# Fitting an antibody to a bacterial PrcB family protein, step by step

The target is a protease complex subunit PrcB family protein from a Gammaproteobacteria bacterium.

Target sequence (possibly one domain of the protein): MKTHIQTVFLNIFFSCLLFTGGCSANNIAGNIAVRSHYSSQQCSIDKASVRLINNKNELETLITRSRRTVLSDSSVALPEIDFTKNRALLIALGNKSSAGYNIKLNADRAEIRDQKLMLPVDIISPDKGGFQAQVITSPCVIISFTKGAYTRIIVNEALDNVTL

Starting antibody, VH then VL, each numbered sequentially from its first residue: VH: QVQLQQWGAGLLKPSETLSLTCAVYGGEFDFPFFSWIRQPPGKGLEWIGEILTYFSSQYNPSLKSRVTISVDTSKNQFSLKLSSVTAADTAVYYCARVKVRGFSLLFDNWGQGTLVTVSS VL: DVVMTQSPLSLPVTPGEPASISCRSSQSLQSSDGLINLDWYLQKPGQSPQLLIYLGKKKYSGVPDRFSGSGSGTDFTLKISRVEAEDVGVYYCMQGLTNVLTFGQGTKVEIK

In silico complex, binder last:
Amino acid sequence: MKTHIQTVFLNIFFSCLLFTGGCSANNIAGNIAVRSHYSSQQCSIDKASVRLINNKNELETLITRSRRTVLSDSSVALPEIDFTKNRALLIALGNKSSAGYNIKLNADRAEIRDQKLMLPVDIISPDKGGFQAQVITSPCVIISFTKGAYTRIIVNEALDNVTL
Amino acid sequence: QVQLQQWGAGLLKPSETLSLTCAVYGGEFDFPFFSWIRQPPGKGLEWIGEILTYFSSQYNPSLKSRVTISVDTSKNQFSLKLSSVTAADTAVYYCARVKVRGFSLLFDNWGQGTLVTVSS
Amino acid sequence: DVVMTQSPLSLPVTPGEPASISCRSSQSLQSSDGLINLDWYLQKPGQSPQLLIYLGKKKYSGVPDRFSGSGSGTDFTLKISRVEAEDVGVYYCMQGLTNVLTFGQGTKVEIK
Repeated sequence: MKTHIQTVFLNIFFSCLLFTGGCSANNIAGNIAVRSHYSSQQCSIDKASVRLINNKNELETLITRSRRTVLSDSSVALPEIDFTKNRALLIALGNKSSAGYNIKLNADRAEIRDQKLMLPVDIISPDKGGFQAQVITSPCVIISFTKGAYTRIIVNEALDNVTL
Repeated sequence: QVQLQQWGAGLLKPSETLSLTCAVYGGEFDFPFFSWIRQPPGKGLEWIGEILTYFSSQYNPSLKSRVTISVDTSKNQFSLKLSSVTAADTAVYYCARVKVRGFSLLFDNWGQGTLVTVSS
Repeated sequence: DVVMTQSPLSLPVTPGEPASISCRSSQSLQSSDGLINLDWYLQKPGQSPQLLIYLGKKKYSGVPDRFSGSGSGTDFTLKISRVEAEDVGVYYCMQGLTNVLTFGQGTKVEIK
């Protein structure tokens, strides 16, 4: 039985009709890797927004502009993103009146549902009645995720969708 | 093959507002990144500020209280306003495209320049 | 602000001879990855500035091989191996690294 299963798996590339469970179980349609590459509390982006990053030049431009409002630690390197296999987003919350806002991934995988990629993005707000510094912030993050069988990207209910 | 064309009033009286426009042709506009630079007659270059769509404008602190840079993305145009001008603001004003290399900015394309004269 | 200091401010040249322009910055322009954040521009008479050299030593598209940039840290040099009549104008160094972009005073190159 083991050798039969492996023989079927080796032939999957020419026919995907052997068993629905076996073929769909190895298809990662609902298992898209997601990574965070860059984050800052001071991105100088005034309004909440989501923007697709299409290539290395755009990535470098966005990170460089984000860093210009603060004397940067020159040890930060440009993230290595293979845009032939991945897509990337800039996610910005806009100006906030205090510290304690953040953007986080709650998982390293995302599901595809009905051609929609459901990104595991949480928006963190300060606790009510909590003690937070009264400083203007502009949080943003850059994330990447594998290309797949989706035509829309759902970031978070508080933010706009992206249509491909 | 990006080209920048600029226009605006070339003669101002003290206390007026300088207003210049720069139009961009023949380039990609996904992440438009532009700057204004000026040059007093017979003198060197001074950076005024920059704009990248979605980001707050960044200004030279020496001019920050009087300067506004804005973008009209529907027309691919950028503008400069400099309020309360004096004779010291007499200069040739340039718009320029910003490129990023090695986490720093450079200007690879410049407009033709507009001489603005502030008289008495 | 980063102060950029050029020397000489005036450079009379003879066609066919080499020329050298110095630029000094008030702080290092070298990032941790070893890149040099220093650019050179030429403004020919009656024209807008044009980019010649970026990242300290890289020639921009269409720039003749007689132009070269060198230096590190705070000290930088633009060289013209054999000056031609079309090379007259004002040369500016610039740093694009910090949040306030700054130019040198300019070096005027003229045929003597």

Every structure and outcome below was computed, judged from models of the complex and how favorable their interfaces looked, and none was measured; whether any of these designs really binds is unknown.

## The CDR-H2 tip, and a neighbor in CDR-H3

The first step joined two VH substitutions in CDR-H2, tyrosine 54 to phenylalanine and phenylalanine 55 to glutamate. The double variant's engagement with the target likely fades, and by a large margin, so the starting design remained the template. In that template, VH Tyr54 lay against target Arg51, while VH Phe55 sat on target Ile45 and Leu62. The variant's predicted pose was too uncertain to read new contacts from. One plausible inference is that a charged glutamate suits those two greasy residues poorly, but the pair alone can't say which substitution did the harm.

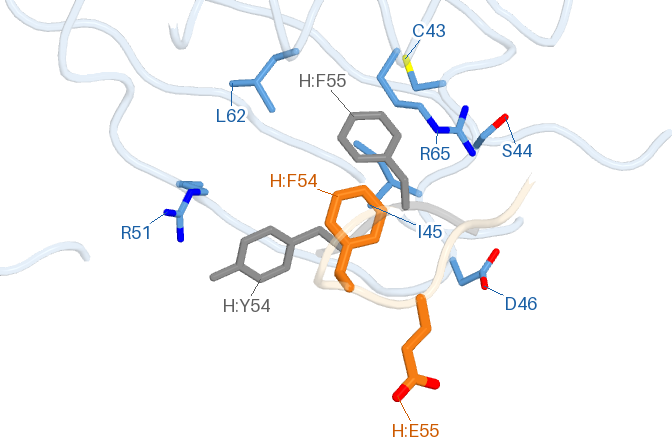
Close-up of VH tyrosine 54 to phenylalanine and phenylalanine 55 to glutamate, with the old side chains gray, the new ones orange and target residues, including Ile45, Arg51 and Leu62, blue. Only one of the repeated predictions is pictured each time, with dashes for its possible hydrogen bonds; the text follows the consensus of the predictions, so the two can differ.

The next step was arginine 101 to aspartate in VH CDR-H3. This variant showed unchanged predicted binding to the target, and the template stayed as it was. Both the old arginine and the new aspartate made only marginal contact with target Glu60. Even a full reversal of charge made little difference, which suggests that this side chain contributes little to the modelled interface.

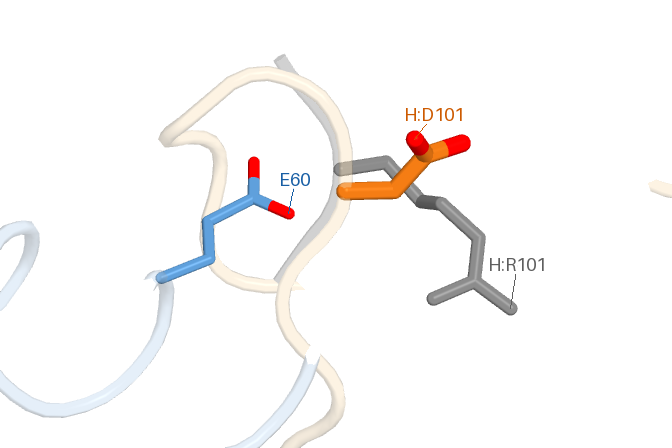
Close-up of VH arginine 101 to aspartate near target Glu60.

Then came phenylalanine 55 to glutamine, alone, in VH. Computed for this substitution: much weaker binding to the target, so it was not carried forward. Glutamine is uncharged, yet it is polar, and it replaced an aromatic ring that had rested on target Ile45 and Leu62. Again the pose was too uncertain to show where the new side chain went. The likely lesson is that polarity itself, and not only negative charge, is unwelcome here.

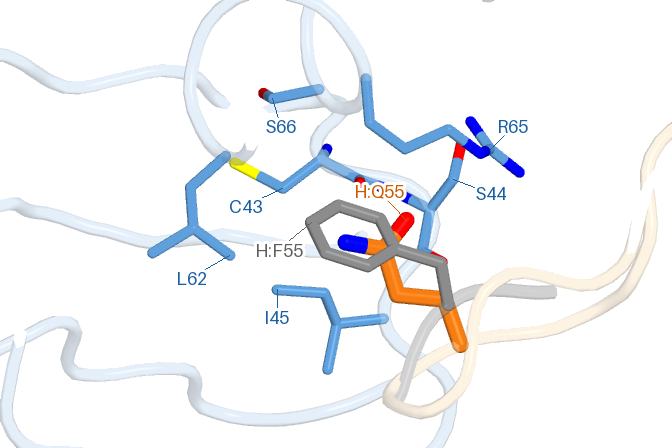
Close-up of VH phenylalanine 55 to glutamine, with target Ile45, Leu62 and Arg65 among the residues drawn.

The following step was tyrosine 54 to phenylalanine by itself. With this substitution introduced into VH, binding to the target was predicted to improve, and the variant became the new template. The ring kept its contact with target Arg51, and the only chemical change was the loss of a hydroxyl for which no hydrogen bond to the target had been seen. The contacts therefore don't explain the gain. The result does make glutamate 55 the likelier culprit in the first step.

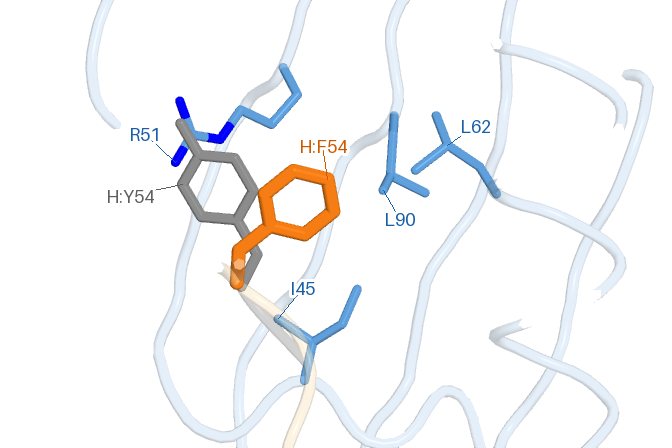
Close-up of VH tyrosine 54 to phenylalanine, with target Ile45, Arg51, Leu62 and Leu90.

Next, phenylalanine 55 to valine was paired with serine 56 to histidine, both in VH. For this double variant, predicted affinity decreased relative to the template, which was kept. VH Phe55 had touched target Cys43, Ile45, Leu62, Arg65 and Ser66; Val55 reached only Ser44 and Arg65. His56 kept the hydrogen bond to target Asp46 and the backbone bonds to Ser44 and Arg65, but lost the serine side chain's bond to the Ser44 backbone. Valine's smaller size probably cost some nonpolar contact, though the two effects can't be separated.

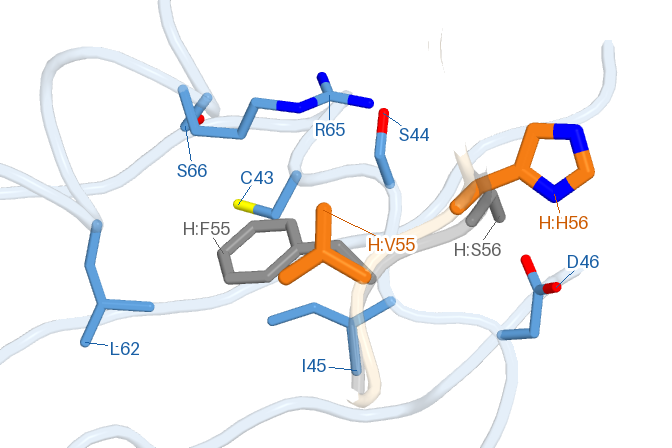
Close-up of VH phenylalanine 55 to valine and serine 56 to histidine, with target Ser44, Ile45, Asp46, Leu62 and Arg65 among the residues drawn.

## CDR-H1, CDR-L3 and the arginines

This step combined phenylalanine 33 to leucine in VH CDR-H1 with asparagine 99 to leucine in VL CDR-L3. The pair's engagement with the target likely fades, and the template was retained. VH Leu33 still met target Thr61 but no longer touched Arg65, as the phenylalanine had. VL Leu99 kept its backbone hydrogen bonding to target Arg68. Farther away, VH Ser56 lost its bond to Asp46. Losing the aromatic ring beside Arg65 may have contributed, but neither substitution was isolated.

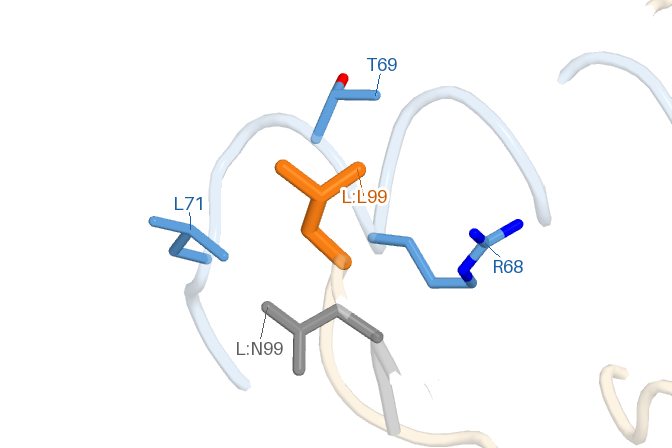
Close-up of VL asparagine 99 to leucine, with target Arg68, Thr69 and Leu71.

Leucine 105 to tryptophan, in VH CDR-H3, was next. The variant showed much reduced predicted binding to the target, and the template did not change. Leu105 had rested on target Arg68; Trp105 touched both Arg65 and Arg68. More contact thus came with a far poorer prediction, and the contacts alone don't account for it. Tryptophan's much greater bulk may simply be hard to accommodate here.

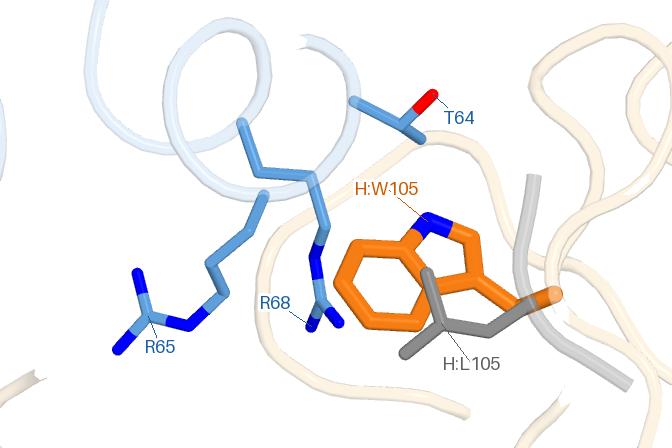
Close-up of VH leucine 105 to tryptophan, with target Thr64, Arg65 and Arg68.

## CDR-H2 and CDR-L3 revisited

The next step was phenylalanine 55 to methionine in VH. Computed for this substitution: essentially unaltered binding to the target, so the template kept its phenylalanine. Met55 held on to target Ile45 and Arg65 and met Ser44, while giving up Cys43, Leu62 and Ser66. VH Phe54 also came to rest on Ile45. Methionine is nonpolar and longer than valine, which may be why it could stand in for the ring.

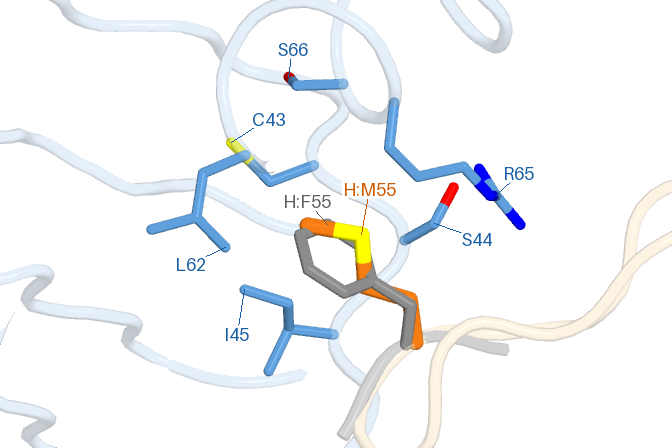
Close-up of VH phenylalanine 55 to methionine, with target Ser44, Ile45, Leu62 and Arg65 among the residues drawn.

Asparagine 99 to glycine followed, in VL. With this substitution introduced, binding to the target was predicted to stay about the same, and the template stood. The residue's hydrogen bond to target Arg68 comes from its own backbone, and it survived when the side chain was removed. That suggests the asparagine side chain is largely dispensable.

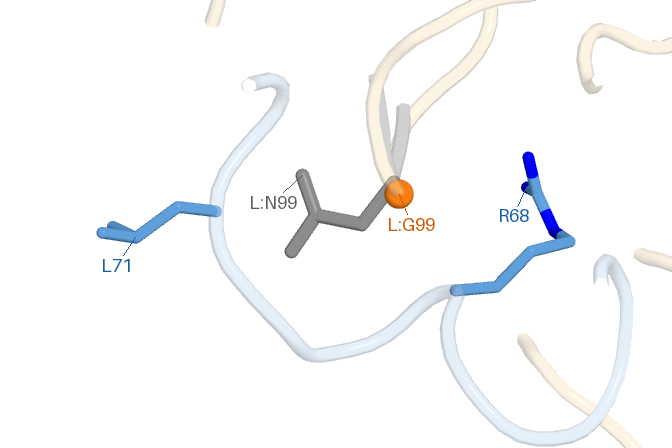
Close-up of VL asparagine 99 to glycine, with target Arg68 and Leu71.

Two VH substitutions came next, phenylalanine 55 to methionine and serine 57 to proline. For this pair, predicted affinity increased relative to the template, and it became the new template. Met55 contacted target Ser44, Ile45 and Arg65, as it had alone. Residue 57 grazed Arg65 both before and after. VH Phe54 now reached Ile45 and Leu90, although the Ser56 side chain lost its bonds to Ser44 and Asp46. Since methionine alone had changed little, the gain seems to need the proline, perhaps because proline restricts the backbone; proline was never tried by itself.

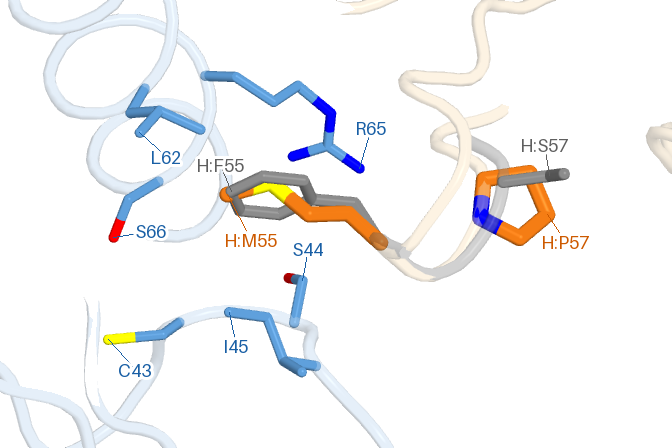
Close-up of VH phenylalanine 55 to methionine and serine 57 to proline, with target Ser44, Ile45, Leu62 and Arg65 among the residues drawn.

The next substitution was serine 56 to arginine in VH. The variant's engagement with the target likely intensifies, and it was carried forward as the template. Arg56 kept the backbone hydrogen bonds to target Ser44 and Arg65, then added a salt bridge to Asp46 and a hydrogen bond to Asn95. In exchange, VH Phe33 and Glu50 lost their contacts with Arg65. The likeliest reason for the gain is the pairing of a positive side chain with negatively charged Asp46.

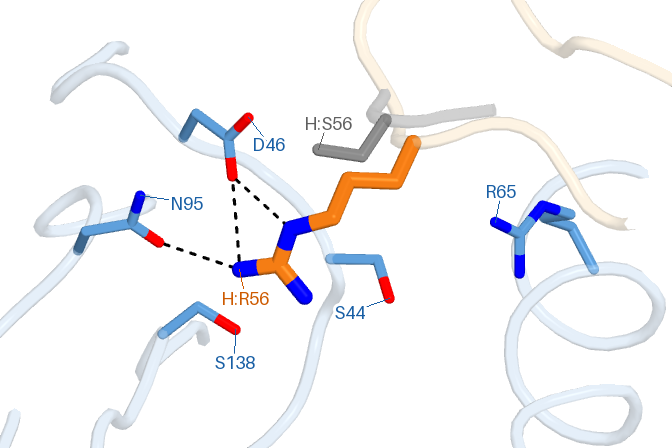
Close-up of VH serine 56 to arginine, with target Ser44, Asp46, Arg65, Asn95 and Ser138.

## CDR-H1 and CDR-H3 against the target helices

This step paired phenylalanine 31 to proline with phenylalanine 103 to tryptophan, both in VH. The double variant showed reduced predicted binding to the target, leaving the template in place. Pro31 kept target Glu58 but exchanged Leu62 for Thr61. Trp103 lost the backbone hydrogen bond to Glu60 and contact with Thr64, shifting toward Val76 and Ala77. VH Glu50 regained its salt bridge with Arg65, evidently without making up the difference. The larger tryptophan may have displaced the loop, but the two substitutions can't be judged separately.

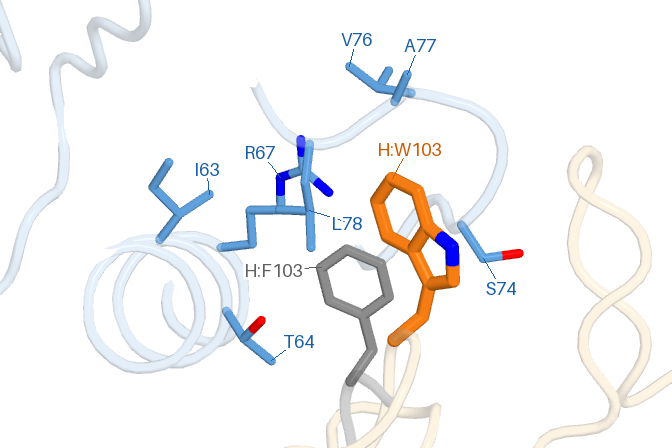
Close-up of VH phenylalanine 103 to tryptophan, with target Thr64, Arg67, Val76, Ala77 and Leu78 among the residues drawn.

Phenylalanine 31 to leucine was then made alone in VH. Computed for this substitution: about the same binding to the target, so the phenylalanine stayed. Leu31 kept target Glu58 and Leu62 and added Thr61. Leucine, also nonpolar, apparently fills the role well enough without an aromatic ring.

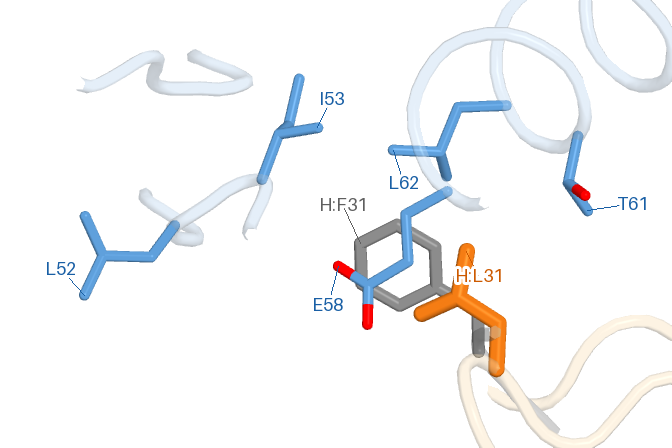
Close-up of VH phenylalanine 31 to leucine, with target Glu58, Thr61 and Leu62 among the residues drawn.

Serine 104 to threonine, in VH CDR-H3, came after that. With it introduced, binding to the target was predicted to stay about the same, and the template was unchanged. Both side chains made only slight contact with target Thr64, so one extra methyl group had little to act on.

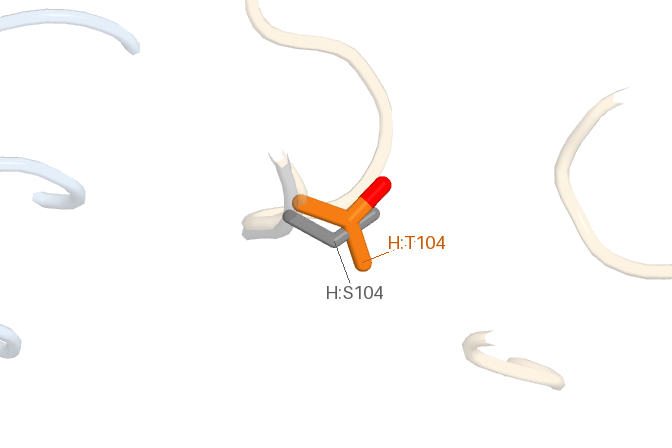
Close-up of VH serine 104 to threonine, with no target residue near enough to be drawn.

## The final design

The best design overall was the template set by serine 56 to arginine. It differs from the start at four neighboring VH positions, with Phe54, Met55, Arg56 and Pro57, and its predicted binding is far better than the starting design's.

Final design, VH then VL: VH: QVQLQQWGAGLLKPSETLSLTCAVYGGEFDFPFFSWIRQPPGKGLEWIGEILTFMRPQYNPSLKSRVTISVDTSKNQFSLKLSSVTAADTAVYYCARVKVRGFSLLFDNWGQGTLVTVSS VL: DVVMTQSPLSLPVTPGEPASISCRSSQSLQSSDGLINLDWYLQKPGQSPQLLIYLGKKKYSGVPDRFSGSGSGTDFTLKISRVEAEDVGVYYCMQGLTNVLTFGQGTKVEIK

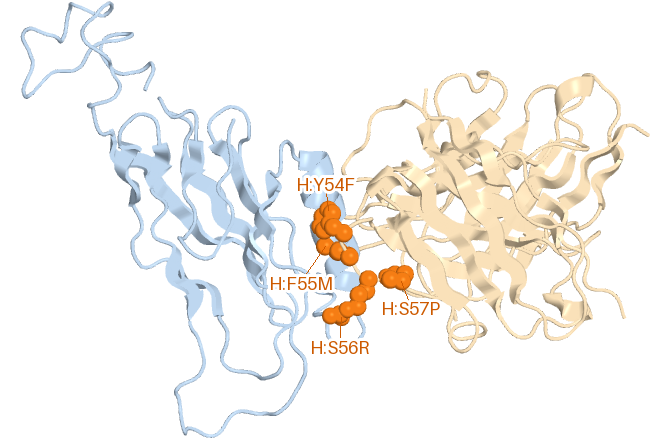
The whole final complex, with the target pale blue, the binder pale orange and the side chains that differ from the start shown as orange spheres.

## What this target wants from a binder

The predictions favor a CDR-H2 tip that is greasy at VH 54 and 55 and positively charged at VH 56. Position 54 did better as phenylalanine than as tyrosine, and in the final model it touches target Ile45, Arg51, Leu62 and Leu90. Position 55 wants a sizable nonpolar side chain near Ile45: phenylalanine and methionine served about equally, glutamine was strongly disfavored, and glutamate and valine fared badly in pairs. Arginine at 56 suits Asp46. Proline at 57 looks helpful alongside methionine 55, but its own effect is unproven.

Around this tip, VH Phe31 can become leucine, while proline there is doubtful, having been tested only alongside another change. VH Phe33 and Phe103 are best left alone, since each was replaced only in a losing pair. VH Leu105, beside Arg68, should not become tryptophan. VH Glu50 offers a negative charge to Arg68, a sensible match, though no substitution tested it.

Some positions appear to offer little leverage. VH 101 and 104 hardly meet the target, and VL 99 seems to work mainly through its backbone, so glycine is tolerated there. The main things to avoid are polar or acidic side chains at VH 55, extra bulk at VH 105, and the assumption that more contacts must mean a better predicted binder.